# Substitutions in a minibinder against SUFU

The target was Suppressor of fused protein (SUFU) from Actinomycetes.

Target sequence: MDLINLSDADNSVRMHVLGRRGPGVLPVHDLLDAEIIVESSFIRGCLNVCFYLSDLEEWSLALDALSVGQNVEWLDSGNGPAIRIELPSDDCDVPVVFIEDASGSNTSATIPIVLDDGWIEEQREHLRGVVRTWPSEVLKMSPGAYEWRR

Starting minibinder: SPPSPVIILSPVDVEEFRGYDLRFLNDALKQLQEIKARAEREGDQEAIALAEKKIAELKAIIKAQQ

Predicted complex (target, then binder):
């Protein structure tokens, strides 16, 4: 199931959610595994990524910022893959997606993509599907007290 | 409703965290410290000692990965 799917005839950036890492004891065990898949006529790459369900809330805020014309960065925690989206400007007349493999290979990809009107709402639909499929399973009741639900 | 259960740390295998990104290692450390603080407030000496052991093991993993 894709959380992110941005593509045109030549280029694509996807985030494909693989599912839960598994049940655990601590809140840090309540993670989703995913893959960032970058494709063009020139580059093909795949990066493993892991994130909390609360990171999806930050993605929702990023989509809202994009809808009002603001550039965004997501998963920029400093120690893993990060995504940045820059909206059209004087330098480039299409959106540009930047993928950085920070603290891994330290390589990056810069992918211009011609996106149709409504592309942000399409990502919101993907996000709703992911949250519906994998709701949070850990509730923090107080510091040091957690409830694990199925 | 019944009071929320305190998390039992004995099944936590800290070695499973080897190779986790530093973000998640730091979060795990914070969660263990919060569990220890709760055990201290409740006077649960066995839970305190187990939490301290897991914290020390996790700190060693974090240091080894830097």

All structures were computer models, and every effect on binding was predicted from them rather than measured.

## 1. Arg23Pro

Under Arg23Pro, predicted affinity fell far below that of the starting design. In the binder's third helix, Arg23 had rested against target Tyr52 and formed a salt bridge with target Asp55. Proline has neither that reach nor that charge, and it restricts the backbone, but the variant could not be placed reliably enough to show what mattered. The starting design remained the template.

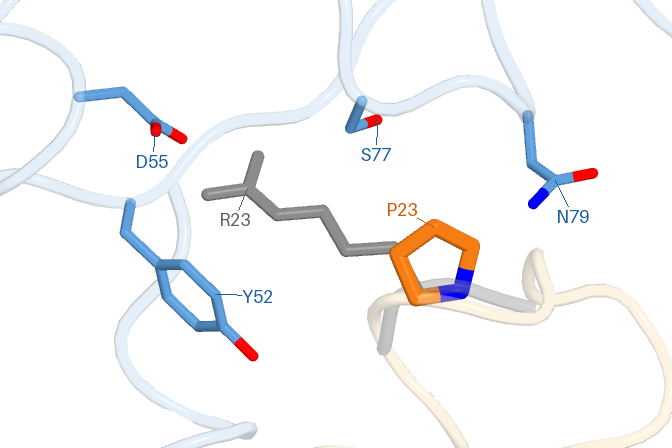
Arg23Pro laid onto the earlier pose, with the old side chain gray, the new one orange, and target Tyr52, Asp55, Ser77 and Asn79 blue. Throughout, dashed lines are the polar contacts of just the one model drawn; some don't hold up in repeat predictions, and the text doesn't count them.

## 2. Asp21Pro/Arg23Pro

Predicted affinity after Asp21Pro/Arg23Pro was improved. The binder's loop residue Asp21 had only grazed target Asn79 and Gly80, whereas Pro21 lay against target Cys50, and Pro23 met target Asn79. The binder shifted: its Pro2 reached target Ala145, its Tyr20 reached target Leu31, and its Arg38 hydrogen-bonded to the backbone of target Gly144. Binder Ile7, Val12 and Asp27 gave up packing against target Tyr146, Val25 and Tyr52, respectively.

Adding Pro21 thus reversed the effect of Pro23 alone, perhaps by shaping the loop to suit a proline early in the helix. The double variant became the template.

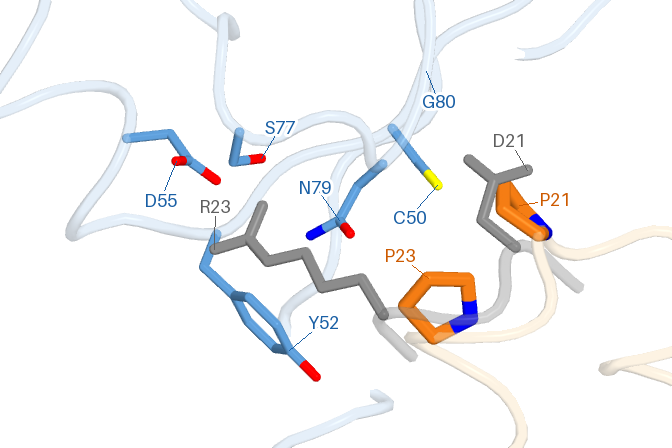
Asp21Pro/Arg23Pro with target Cys50, Tyr52, Asp55 and Asn79.

## 3. Phe17Met/Ile35Thr

With Phe17Met/Ile35Thr, the model suggested that binding would probably be compromised. Phe17, in the binder's second helix, had covered target Val28 and His29, while Ile35, in the third, had lain against target Gly144 and Tyr146. No dependable pose emerged. Losing an aromatic ring and introducing a smaller, polar side chain could each have reduced nonpolar packing, but their effects were not separable here. The template was kept.

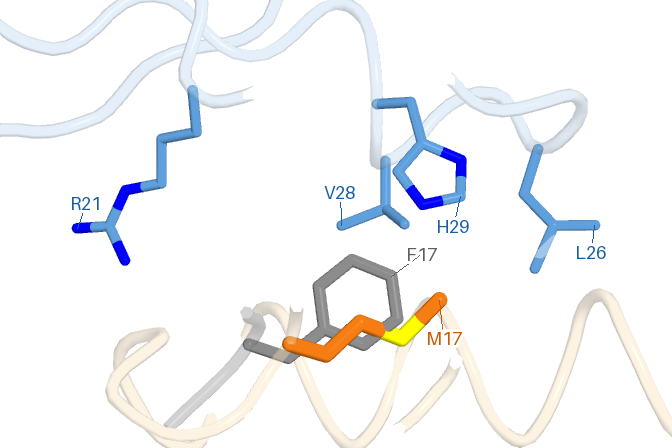
The Phe17Met site with target Arg21, Leu26, Val28 and His29.

## 4. Leu32Val/Glu34Val

Variant Leu32Val/Glu34Val gave a large loss in predicted affinity. In the binder's third helix, Leu32 had contacted target Leu26, and Glu34 had made a salt bridge to target Lys140, touched target Pro143 and hydrogen-bonded to target Tyr146. Valine is shorter than either residue, and its branching near the backbone suits helices poorly. Lost reach or a less stable helix was plausible, although the variant's placement was too uncertain to tell. Neither substitution was retained.

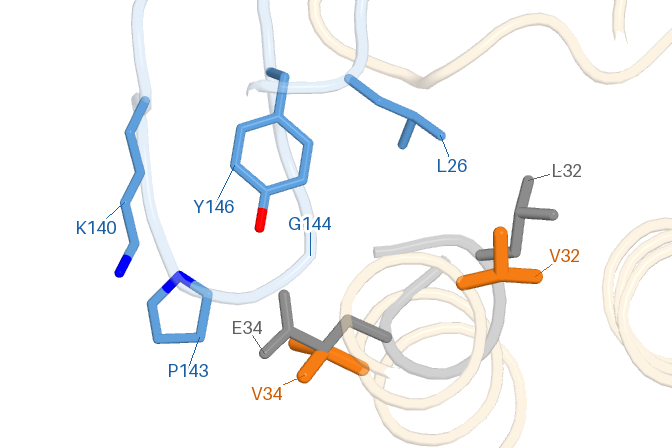
Leu32Val/Glu34Val with target Leu26, Lys140, Pro143 and Tyr146.

## 5. Tyr20Ser

Tyr20Ser was logged with a prediction of far looser binding than the template. From a binder loop, Tyr20 had spanned target Arg21 and Leu31. An aromatic ring can lie along an arginine while also covering a leucine, and serine was probably too small for either role. The model found no trustworthy arrangement for the variant, and Tyr20 stayed.

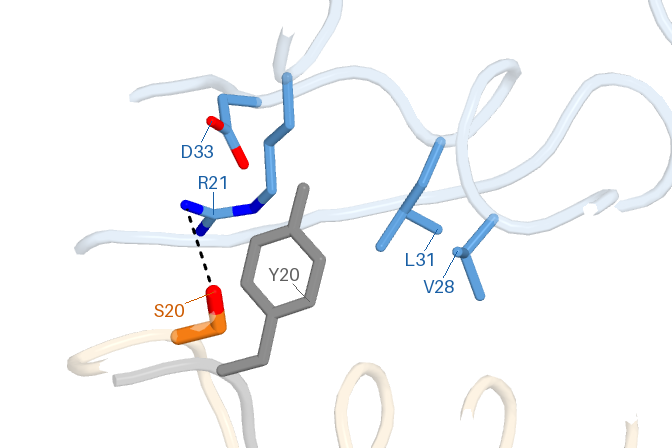
Tyr20Ser with target Arg21, Val28, Leu31 and Asp33.

## 6. Phe17Leu/Phe24Glu

Relative to the template, Phe17Leu/Phe24Glu greatly weakened the predicted association. Binder Phe17 had sat on target Val28 and His29, and Phe24, in the binder's third helix, had occupied a patch formed by target Leu31, Cys50, Tyr52 and Asn79. Burying a carboxylate on that largely nonpolar surface would be costly, and leucine offers less surface than phenylalanine. With no reliable pose and both rings removed together, neither substitution could be singled out. Both were dropped.

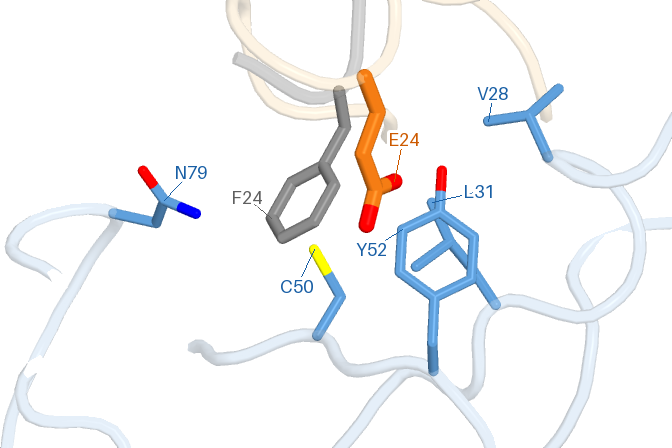
Phe24Glu laid onto the earlier pose, with target Val28, Leu31, Cys50, Tyr52 and Asn79.

## 7. Gly19Pro

Under Gly19Pro, computed affinity moved downward. Gly19, in the binder's second helix, had only brushed target Arg21, and Pro19 made a backbone hydrogen bond to it. Elsewhere, however, binder Pro2 left target Ala145, and binder Arg38 lost its bond to the backbone of target Gly144. Replacing flexible glycine with rigid proline may have helped locally while disturbing the wider fit. The template was unchanged.

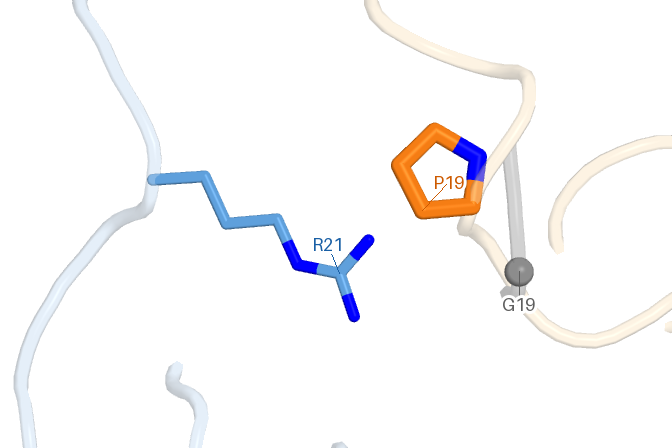
Gly19Pro with target Arg21.

## 8. Phe17Met

Modelled affinity after Phe17Met alone was reduced. Binder Met17 still touched target Val28 but no longer met target His29. Binder Pro2, Glu34 and Arg38 also lost their respective contacts with target Ala145, Pro143 and Gly144. A flexible nonpolar chain apparently could not replace a flat ring against the histidine. This suggested that Met17 had contributed to the decline in variant 3, leaving the effect of Thr35 unresolved. Phe17 was kept.

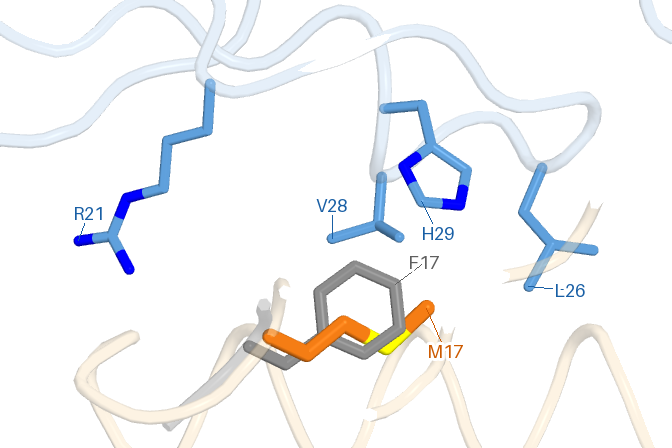
Phe17Met with target Arg21, Leu26, Val28 and His29.

## 9. Pro11Ala

With Pro11Ala, binding was expected to be greatly improved. Pro11, in the binder's first helix, had made no consistent target contact, whereas Ala11 settled against target Val25. Binder Pro3 and Ile8 both gained contact with target Trp148. In exchange, binder Ala28 left target Val28, and binder Glu34 lost its hydrogen bond to target Tyr146.

Alanine restores the backbone NH that proline lacks, so a more regular helix may have presented the binder's N-terminal segment better. This variant became the template.

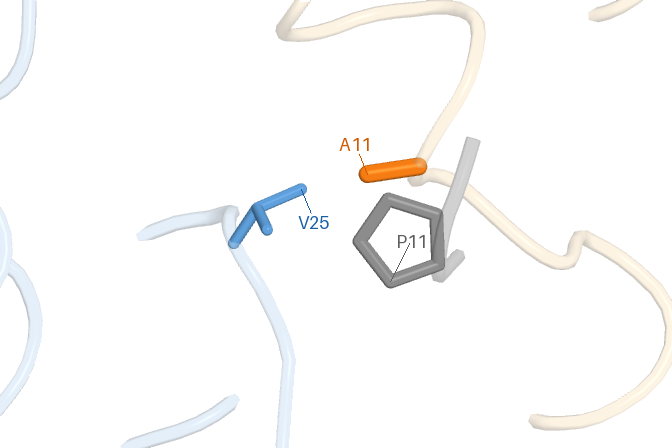
Pro11Ala with target Val25.

## 10. Glu16Asp/Phe24Gly

Variant Glu16Asp/Phe24Gly gave a loss in predicted affinity. Glu16, in the binder's second helix, had only skimmed target Pro23 and His29, and Asp16 held no lasting contact. Binder Phe24 had pressed against target Leu31, Cys50 and Tyr52, while Gly24 scarcely reached target Val28 and Leu31. Binder Asp27 picked up target Val28, but binder Ile8 and Phe17 parted from target Trp148 and Leu26, respectively. The missing ring seemed the likelier cause, though it was not tested alone. The pair was set aside.

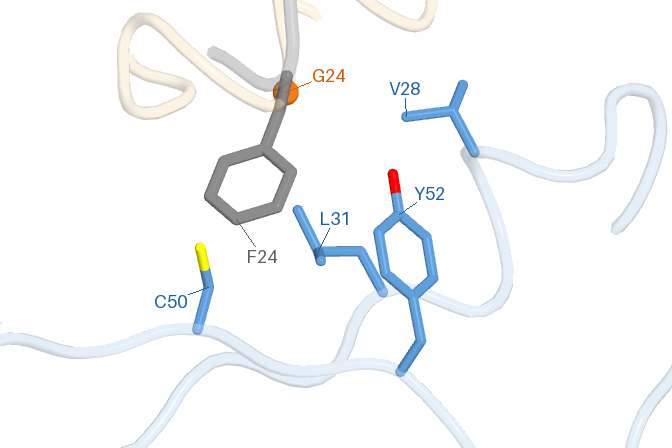
The Phe24Gly site with target Val28, Leu31, Cys50 and Tyr52.

## 11. Ile35Tyr

Ile35Tyr was entered as a predicted looser binder than the template. Binder Tyr35 kept the isoleucine's contacts with target Gly144 and Tyr146, added target Leu26, and hydrogen-bonded to the Tyr146 backbone. Binder Val12 and Phe24 also gained packing. However, binder Glu34 traded its salt bridge with target Lys140 for a hydrogen bond to target Tyr146, binder Ile8 left that tyrosine, and binder Phe17 left target Leu26. The bulkier ring may have made its own contacts at its neighbours' expense. Ile35 stayed.

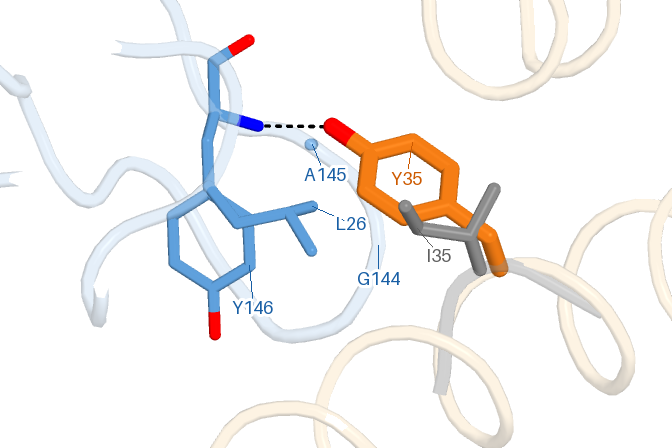
Ile35Tyr with target Leu26, Gly144, Ala145 and Tyr146.

## 12. Gln65Lys

Relative to the template, Gln65Lys strengthened the predicted association. Position 65 lay in the binder's fourth helix, and neither glutamine nor lysine made steady contact with the target. The substitution added a positive charge near the C-terminus, but the contacts did not explain the gain. Lys65 was carried forward.

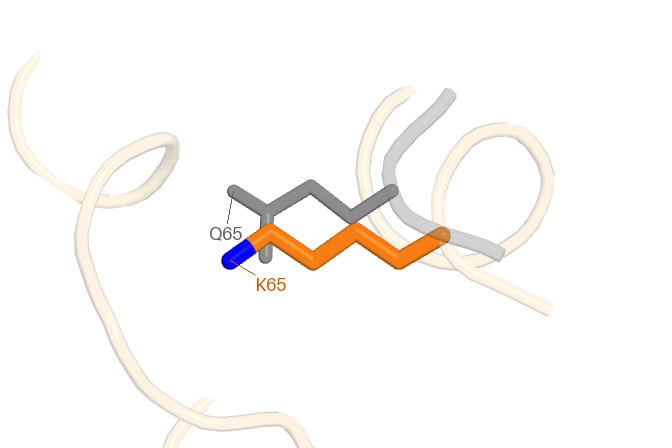
Gln65Lys, with no target residue close enough to be drawn.

## 13. Pro3Leu

Under Pro3Leu, predicted affinity moved upward. In the binder's N-terminal loop, Leu3 kept the proline's contact with target Trp148 and added a backbone-to-backbone hydrogen bond with target Tyr146. The backbone of binder Ser1 bonded to target Glu147, binder Pro2 met target Ala145, and binder Ala11 reached target Trp148. Binder Ile8 left that tryptophan, and binder Pro21 left target Cys50.

Replacing proline freed a backbone NH, which probably let the terminus pair with the target's strand. This variant became the template.

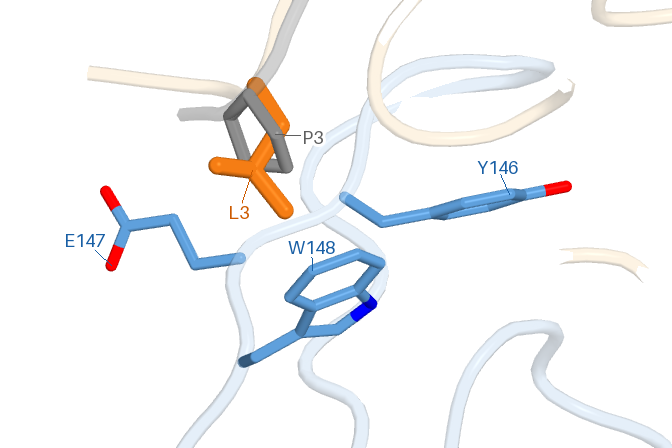
Pro3Leu with target Tyr146, Glu147 and Trp148.

## 14. Glu34Leu

Computed affinity after Glu34Leu was essentially unchanged. Binder Leu34 preserved the contact with target Pro143 but could not form the salt bridge to target Lys140. That charge pair therefore appeared dispensable, at least when a helix-friendly side chain maintained the packing, which cautioned against blaming variant 4 on lost charge alone. The template retained Glu34.

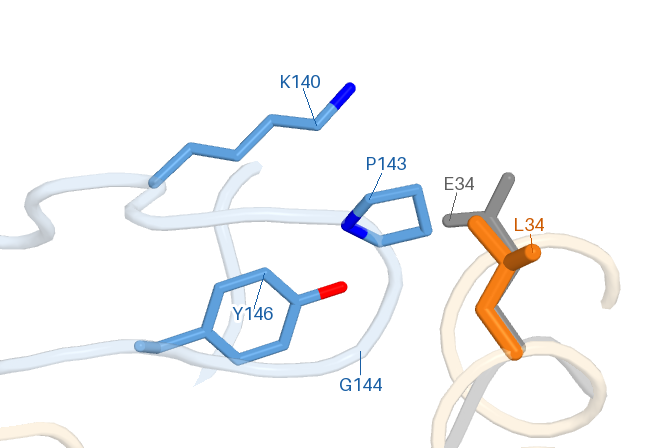
Glu34Leu with target Lys140, Pro143, Gly144 and Tyr146.

## 15. Leu3Ala

With Leu3Ala, binding was predicted to suffer. Binder Ala3 kept the backbone hydrogen bond with target Tyr146 but fell short of target Trp148. Binder Pro21 and Gln31 gained contacts with target Cys50 and Leu26, respectively, while binder Ala28 lost target Val28. Backbone pairing thus seemed to be only part of leucine's contribution, with coverage of the tryptophan also counting. Leu3 stayed.

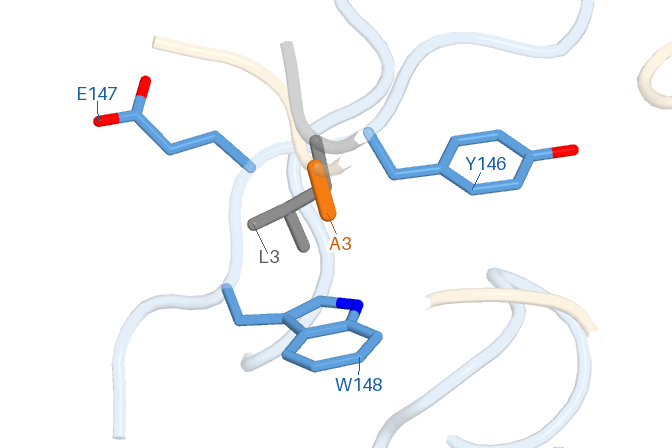
Leu3Ala with target Tyr146, Glu147 and Trp148.

## 16. Ile8Leu/Phe24Trp

Variant Ile8Leu/Phe24Trp showed a drop in predicted affinity. Leu8, in the binder's first helix, kept target Tyr146 and added target Trp148. Binder Trp24 held target Leu31, Cys50 and Tyr52 but lost target Val28. Although binder Ile35 gained target Leu26, binder Ser1 lost its bond to target Glu147, and target Arg21 lost both its hydrogen bond with binder Gly19 and its packing with binder Tyr20. The larger ring may have displaced the nearby loop, but the substitutions were not separated. Neither was kept.

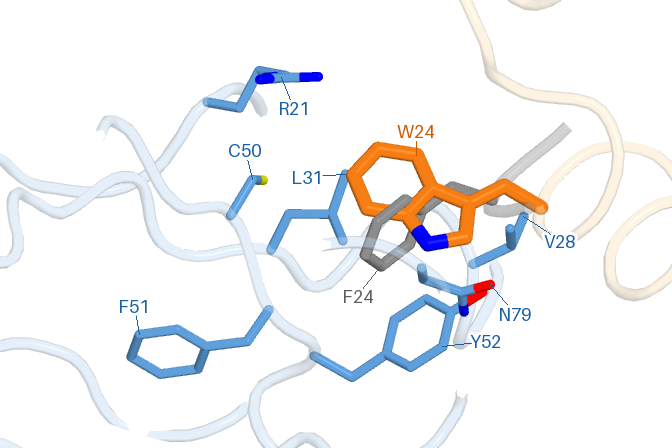
The Phe24Trp site with target Arg21, Val28, Leu31, Cys50 and Tyr52.

## The best design and the target's preferences

Variant 13 ranked best overall, carrying Pro3Leu/Pro11Ala/Asp21Pro/Arg23Pro/Gln65Lys. Its predicted binding was far better than that of the starting design, and its interface was modelled with confidence.

Final sequence: SPLSPVIILSAVDVEEFRGYPLPFLNDALKQLQEIKARAEREGDQEAIALAEKKIAELKAIIKAKQ

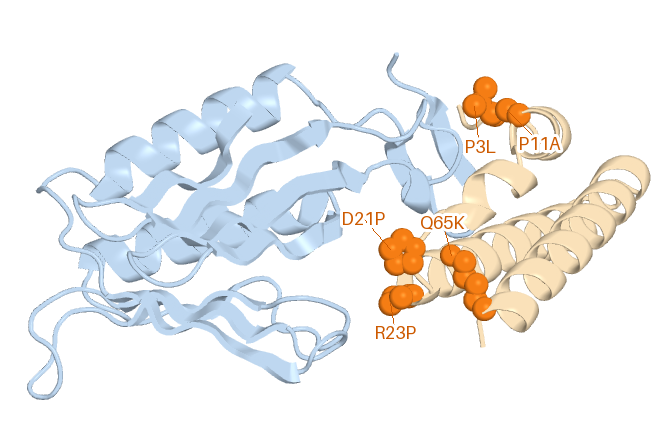
The whole final complex, with the target pale blue, the binder pale orange, and side chains that differ from the start as orange spheres.

The predictions favored an aromatic centre on the binder: Phe17 against target Val28 and His29, Tyr20 across target Arg21 and Leu31, and Phe24 on target Val28, Leu31, Cys50 and Tyr52. Every variant that replaced one of these ranked lower, although position 24 was never changed alone. Around them, binder Asp27 hydrogen-bonded to target Tyr52, binder Gln31 bonded to the backbone of target Val28, and binder Leu32 covered target Leu26.

Along the target's strand from Ala145 to Trp148, the predictions favored a binder residue at position 3 with both a free backbone NH and enough nonpolar bulk to reach the tryptophan, together with alanine over proline at position 11. Isoleucine suited binder position 35, against target Gly144 and Tyr146, while position 34 accepted glutamate or leucine beside target Pro143. Binder Lys65 was favored without an evident contact.

On the binder, the predictions argued against shrinking the central aromatics, enlarging position 35 to tyrosine, placing valines together at 32 and 34, or putting proline at 19. Proline at 23 was favored only alongside proline at 21.